The target is the bacterial protein AcpA.

Target sequence: MEGDDILAQLTRIVAGILDADSLELREETVARDVPGWDSLSNVQILLAIEKHFRVRFTTREIRGLENVGAICALLRARREGQAR

Starting binder sequence: QSLIEIVEEVGEEEVSSSAFAQKILKIFVAVVARAADDPEFLKEDFIEILNIILDNLSDSEKKEFKRVFRKLIKKLPGEYDEIKKALEEVLKQ

Computed backbone of the complex, before any changes:
Amino acid sequence: MEGDDILAQLTRIVAGILDADSLELREETVARDVPGWDSLSNVQILLAIEKHFRVRFTTREIRGLENVGAICALLRARREGQAR
Amino acid sequence: QSLIEIVEEVGEEEVSSSAFAQKILKIFVAVVARAADDPEFLKEDFIEILNIILDNLSDSEKKEFKRVFRKLIKKLPGEYDEIKKALEEVLKQ
């Protein structure tokens, strides 16, 4: 687990869904700037994130995700909150 | 013979090779898997996700999304009948 950070895991998920051979996500990256990341693939990506990290996003959380950093922060907060 | 494999096999028979339809199939698979894990997902969470999707599609894309989604729902095996009914109810809205 410590060998994989959340950003690295997100990058693999997104790259797999978008069929991107080389993708670098940064915390300031917005979906609009990533080729193939549209409203449909965004839903695929979010559901895959929920499955991989075993979390459930509320609609309010989904609408508030402005960039990759926001996703990372939400996942970090959920991991801390789920640890008892 | 997992749920995902069954749904993907059924979906490939019903879904054209268009990139748009293939994205719809992958979303459908994810939705059914999520609903199987948590039956409450389809009561509120999916409705809101669906609205976000539809708000970002053209009118013709909305029609195609709903058409493909309804076809896939009808093909779900009988052991998923509760998920099937819930998805049908969501699409009526």

Every structure and binding outcome here is a prediction from modelled target–binder complexes, not a measurement.

## Step 1: E44D

What does E44D do at binder Glu44, which has no steady target contact? The modelled interface is essentially unchanged, and the starting design remains the parent sequence. The shorter aspartate keeps the charge and likewise finds no partner.

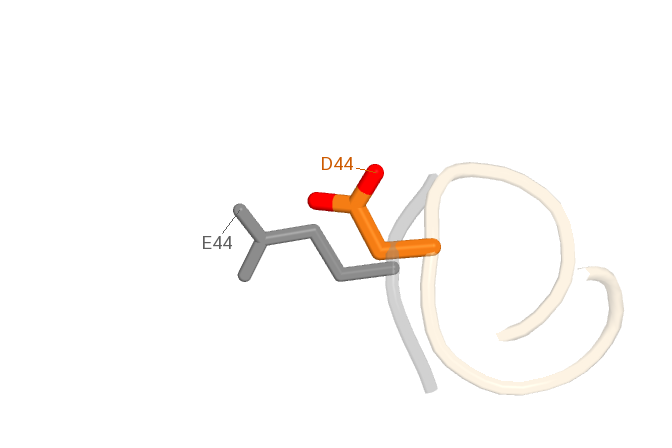
E44D, with the old side chain gray and the new one orange; target residues, blue in these close-ups, are too distant to appear. Throughout, dashed lines are the polar contacts of just the one model drawn; only those that persist from model to model count as bonds in the text.

## Step 2: R34L, D38S, E48Y, F65Y

How do R34L, D38S, E48Y and F65Y fare together? Binder Arg34, Asp38 and Glu48 form salt bridges with target Glu50, Arg56 and Arg63, respectively, while binder Phe65 rests on target Leu40.

The model finds this variant far less likely to bind and cannot place it reliably. Removing three charge pairs may explain why, though no substitution can be singled out.

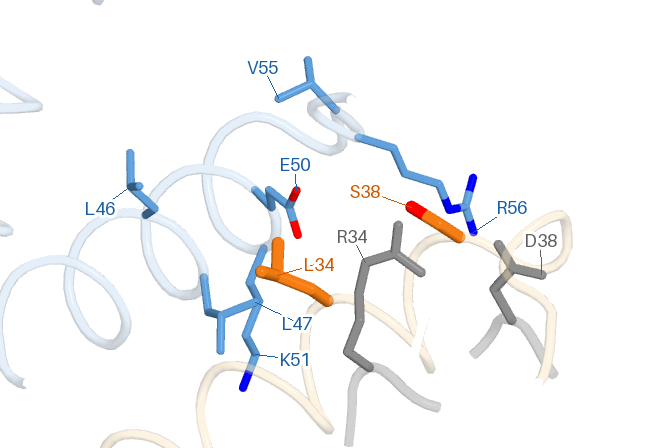
R34L and D38S overlaid on the earlier pose, near target Leu47, Glu50 and Arg56.

## Step 3: D45L, I49V

What if D45L is paired with I49V? Binder Asp45 grazes target Thr59, and binder Ile49 lies against target Val43 and Ile62.

The modelled interface deteriorates, leaving no dependable pose. Valine is a carbon shorter and might underfill that hydrophobic contact, but the pair's effects cannot be separated here.

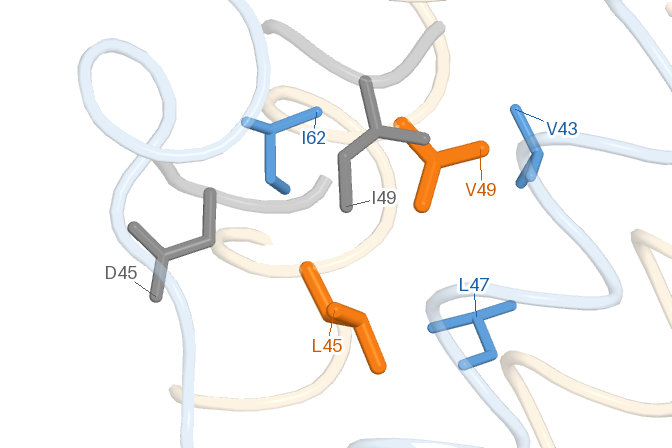
I49V and D45L beside target Val43, Leu47 and Ile62.

## Step 4: K23Y, D37N, E48Q, N56Q

What follows from K23Y, D37N, E48Q and N56Q? Binder Lys23 pairs with target Asp38 and touches Leu40. Binder Asp37 brushes target Arg56, binder Glu48 pairs with target Arg63, and binder Asn56 meets target Ser39.

Predicted binding falls sharply, and the binder's placement becomes uncertain. Neutral side chains cannot sustain the two salt bridges, a plausible cost.

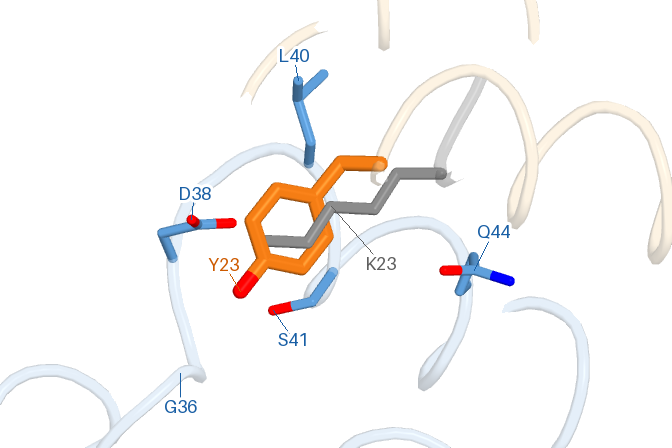
K23Y near target Asp38, Leu40 and Gln44.

## Step 5: D37A

What happens when D37A trims binder Asp37, which only skims target Arg56? By the model, binding is about as likely as before, so the parent sequence stays. Ala37 has no steady contact, and binder Asp38 stops leaning on target Arg56. The acid at 37 seems dispensable in this pose.

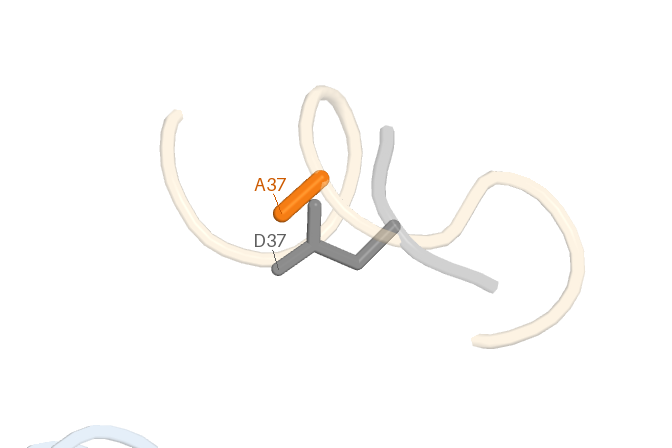
D37A, with no target residue near enough to draw.

## Step 6: I4E, K23L, A30R, I49L

How does the binder respond to I4E, K23L, A30R and I49L? Its Ile4 has no steady target contact. Its Lys23 meets target Asp38 and Leu40, its Ala30 target Leu47, and its Ile49 target Val43 and Ile62.

The modelled interface deteriorates badly, and no trustworthy pose emerges. A long, charged arginine may fit poorly against target Leu47, but any of the four could contribute.

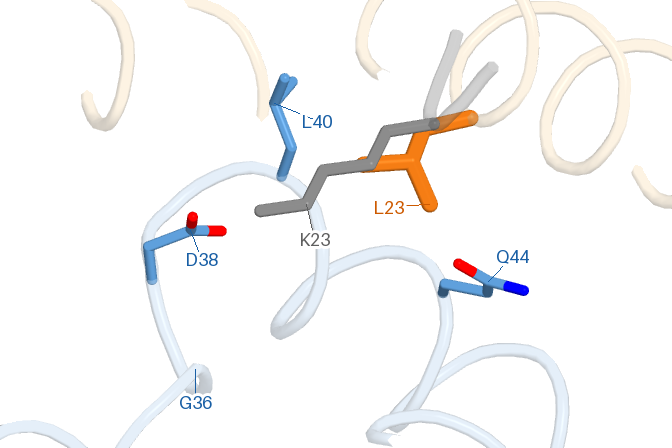
K23L near target Asp38, Leu40 and Gln44.

## Step 7: E44D, D45L

What comes of combining E44D and D45L? Both lie in the binder's third helix, where Glu44 lacks a steady partner and Asp45 just reaches target Thr59.

The modelled interface improves, and this becomes the parent sequence. Leu45 settles against target Thr59 and Ile62, Asp44 grazes Thr59, and binder Ile52 leaves target Arg63. Since E44D alone changes little, the likely source is leucine covering nonpolar surface that aspartate suits poorly. That also casts suspicion on I49V in step 3.

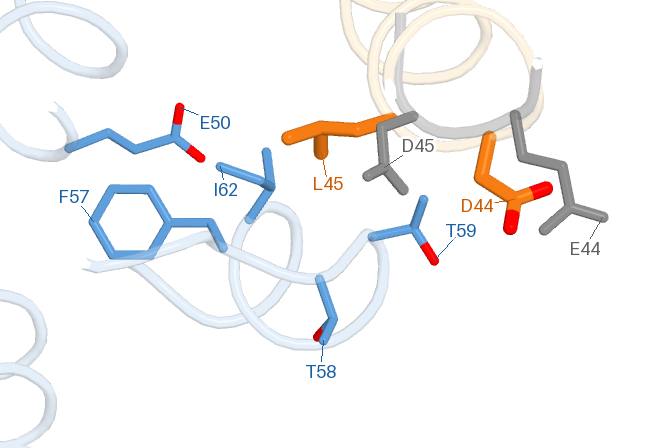
D45L and E44D beside target Phe57, Thr59 and Ile62.

## Step 8: L45N

What does L45N do where binder Leu45 covers target Thr59 and Ile62? The variant is less likely to bind, by the model, and leucine stays. Asn45 hydrogen-bonds to the backbone of target Phe57, which apparently does not repay the lost hydrophobic packing.

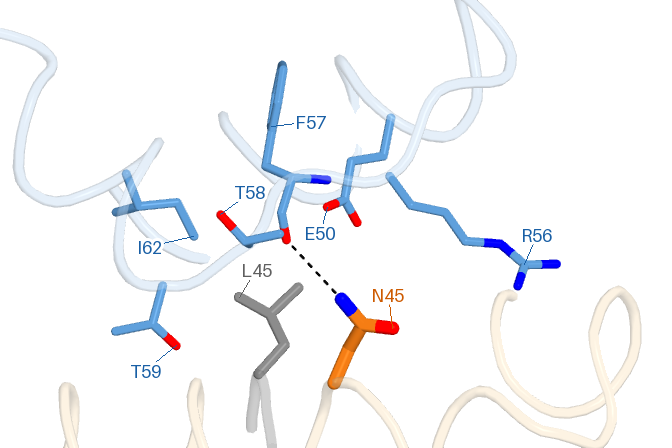
L45N near target Phe57, Thr59 and Ile62.

## Step 9: F20R

What is the effect of F20R, which replaces a ring in the binder's second helix that rests on target Leu40? The modelled interface improves greatly, giving a new parent sequence.

Arg20 itself has no steady contact, but the pose shifts. Binder Ile24 now meets target Leu40, binder Arg34 hydrogen-bonds to the backbone of target Phe57, and binder Glu40 reaches target Thr59. Binder Lys23 loses target Asp38 and Leu40, and binder Lys26 loses target Gln44. The gain seems to come from this reseating, which the phenylalanine may have hindered.

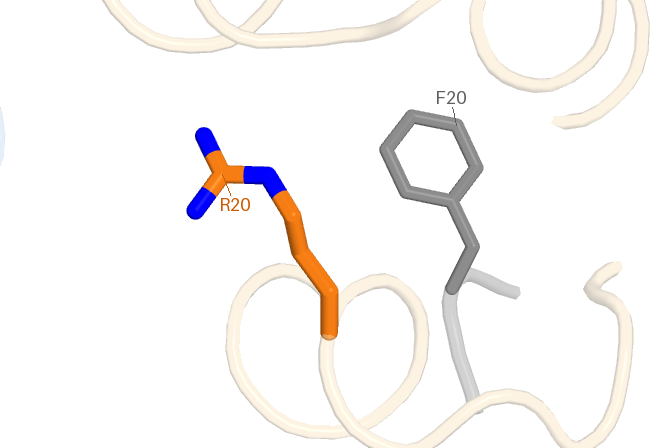
F20R, with the old binder overlaid on the new pose and no target residue close enough to show.

## Step 10: D37E, E48F

Where do D37E and E48F lead? Binder Asp37 now forms a salt bridge with target Arg56, while binder Glu48 lightly touches target Arg63.

The model rates binding as much less likely. Glu37 has no steady partner, Phe48 lies against target Arg63, and binder Asp38 pairs with target Arg56. Binder Arg34 loses its backbone hydrogen bond, and binder Glu40 leaves target Thr59. The new contacts apparently cannot offset these losses, though neither substitution is isolated.

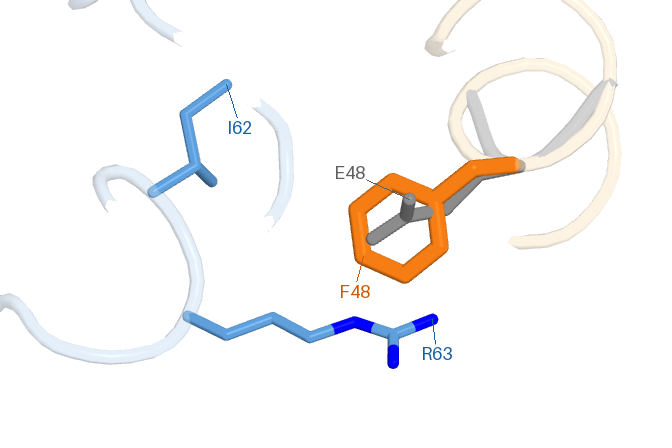
E48F near target Ile62 and Arg63, with the old binder overlaid on the new pose.

## Step 11: I53F

What does I53F change at binder Ile53, which is only just within reach of target Leu40? The modelled interface suffers a large decline. Phe53 does press on Leu40, but binder Ile52 loses that contact and binder Glu40 loses target Thr59. The bulkier ring may push its neighbours out of position.

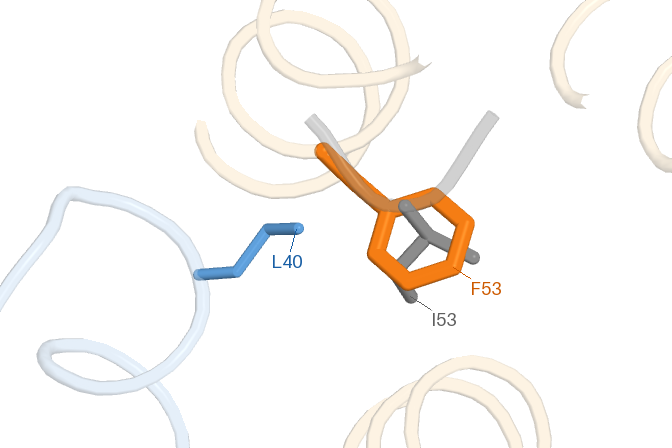
I53F beside target Leu40.

## Step 12: L45N, N51F

How do L45N and N51F behave together? Binder Leu45 covers target Thr59 and Ile62, and binder Asn51 has no steady contact.

Binding is predicted to be less likely. Asn45 hydrogen-bonds to target Thr59, Phe51 finds no partner, and binder Asp44 loses a backbone hydrogen bond with target Arg63. As in step 8, a polar contact seems a poor exchange for leucine's packing.

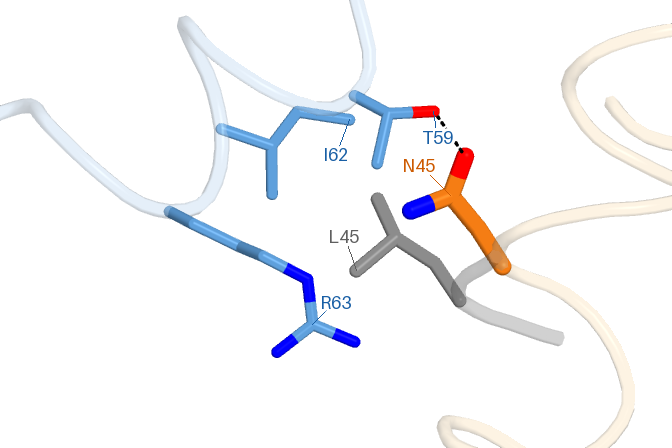
L45N near target Thr59, Ile62 and Arg63.

## Step 13: D37A, F41Y, S58E, D81A

What results from D37A, F41Y, S58E and D81A? Binder Asp37 pairs with target Arg56, binder Phe41 grazes target Thr59, and binder Ser58 and Asp81 have no steady target contact.

This variant is more likely to bind, by the model, and becomes the parent sequence. Ala37 hydrogen-bonds through its backbone to target Arg56, and Tyr41 rests on target Ile62, while Glu58 and Ala81 stay out of contact. The two new contacts could explain the gain, but credit belongs to the set.

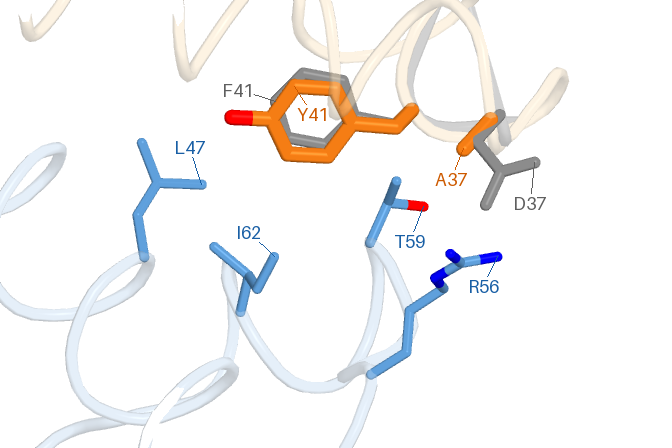
F41Y and D37A near target Arg56, Thr59 and Ile62.

## Step 14: A37W, L45I, E48Y, I53F

What about A37W, L45I, E48Y and I53F? Binder Ala37 holds target Arg56 through its backbone, and binder Leu45 covers target Thr59, Ile62 and Arg63. Binder Glu48 pairs with that arginine, and binder Ile53 skims target Leu40.

The modelled interface deteriorates steeply, with no reliable pose. I53F is already costly alone, and further bulk and a lost salt bridge may add to the damage.

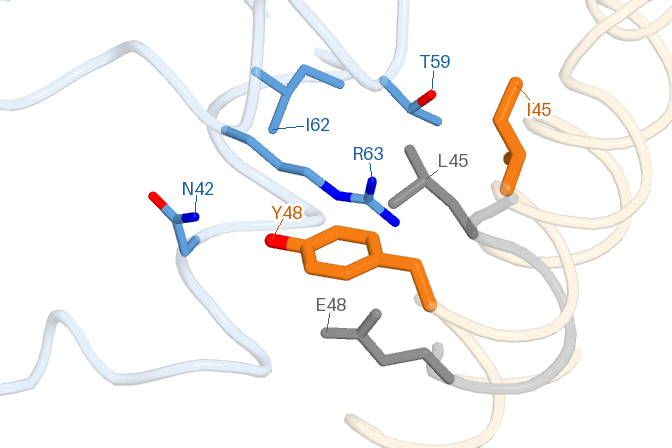
L45I and E48Y near target Thr59, Ile62 and Arg63.

## Step 15: D38E

What does one extra carbon do in D38E, where Asp38 in a binder loop lies against target Arg56? The model makes binding far less likely. Glu38 scarcely reaches Arg56, and binder Ala37, Glu40 and Tyr41 lose their contacts with target Arg56, Thr59 and Ile62, respectively. With charge unchanged, the loop probably depends on aspartate's shorter geometry.

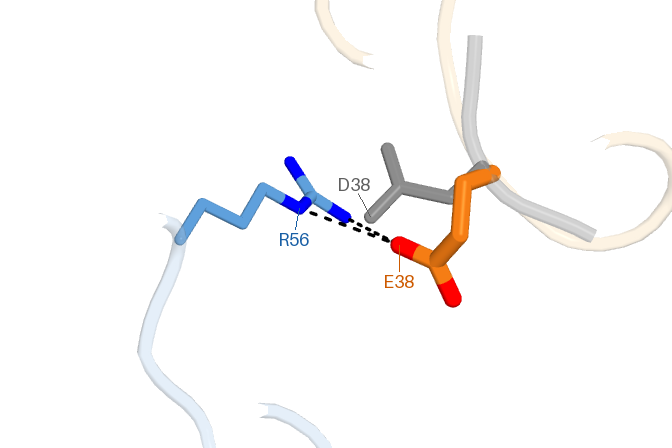
D38E beside target Arg56, with the old binder overlaid on the new pose.

## Step 16: A37E, Y41W

How do A37E and Y41W compare with binder Ala37, whose backbone bonds to target Arg56, and binder Tyr41, which touches target Ile62? The modelled interface holds about level, and the parent sequence is kept.

Glu37 forms a salt bridge with target Arg56, and Trp41 meets target Thr59, which binder Glu40 leaves. Gains and losses may cancel. Glutamate at 37 is evidently tolerable here, making E48F the likelier problem in step 10.

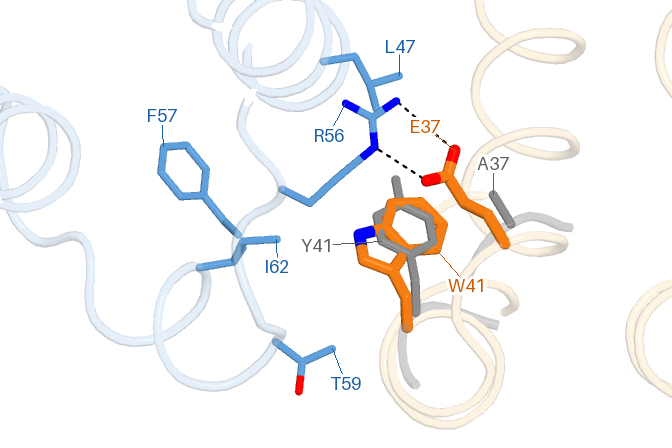
Y41W and A37E near target Arg56, Thr59 and Ile62.

## Step 17: R34F

What does R34F do at binder Arg34? This arginine pairs with target Glu50, hydrogen-bonds to the target's Phe57 backbone, and lies against target Leu47 and Arg56, despite the latter's like charge.

Predicted binding drops heavily. Phe34 touches target Leu47, Glu50 and Arg56 but can make neither polar bond, and binder Ala37, Glu40 and Tyr41 lose contacts too. Arginine's charged tip probably anchors this region.

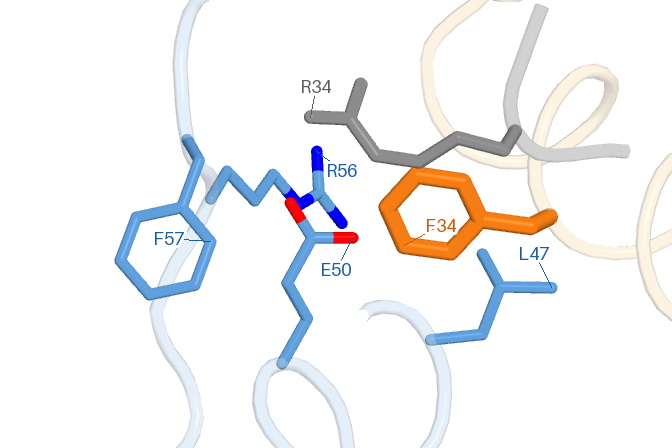
R34F among target Leu47, Glu50, Arg56 and Phe57.

## What AcpA wants from a binder

The best design is that of step 13, carrying F20R, D37A, F41Y, E44D, D45L, S58E and D81A. Its modelled interface is confidently predicted and far better than the starting one.

Final binder sequence: QSLIEIVEEVGEEEVSSSARAQKILKIFVAVVARAAADPEYLKDLFIEILNIILDNLEDSEKKEFKRVFRKLIKKLPGEYAEIKKALEEVLKQ

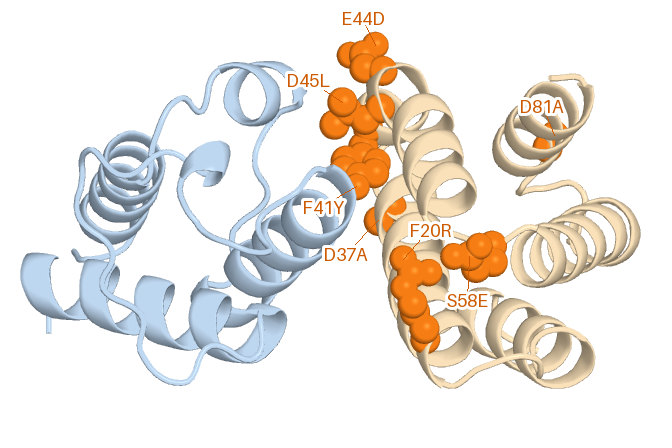
The final complex, with the target pale blue, the binder pale orange and side chains that differ from the start as orange spheres.

The predictions favor arginine at binder position 34, reaching target Glu50 and the Phe57 backbone, and aspartate at 38 against target Arg56. They favor leucine at 45, over target Thr59, Ile62 and Arg63, flanked by binder Glu40, Tyr41 and Asp44. Binder Glu48 pairs with target Arg63 and looks worth keeping, although it is never changed alone.

Binder Ile24, Ile27 and Ile52 supply hydrophobic cover for target Leu40, as binder Ile49 does for target Val43. Arginine is favored over phenylalanine at binder position 20, apparently for the pose it allows, while position 37 accepts alanine or an acid.

On the binder, the predictions argue against phenylalanine at 34 or 53, a longer acid at 38, and asparagine in place of Leu45.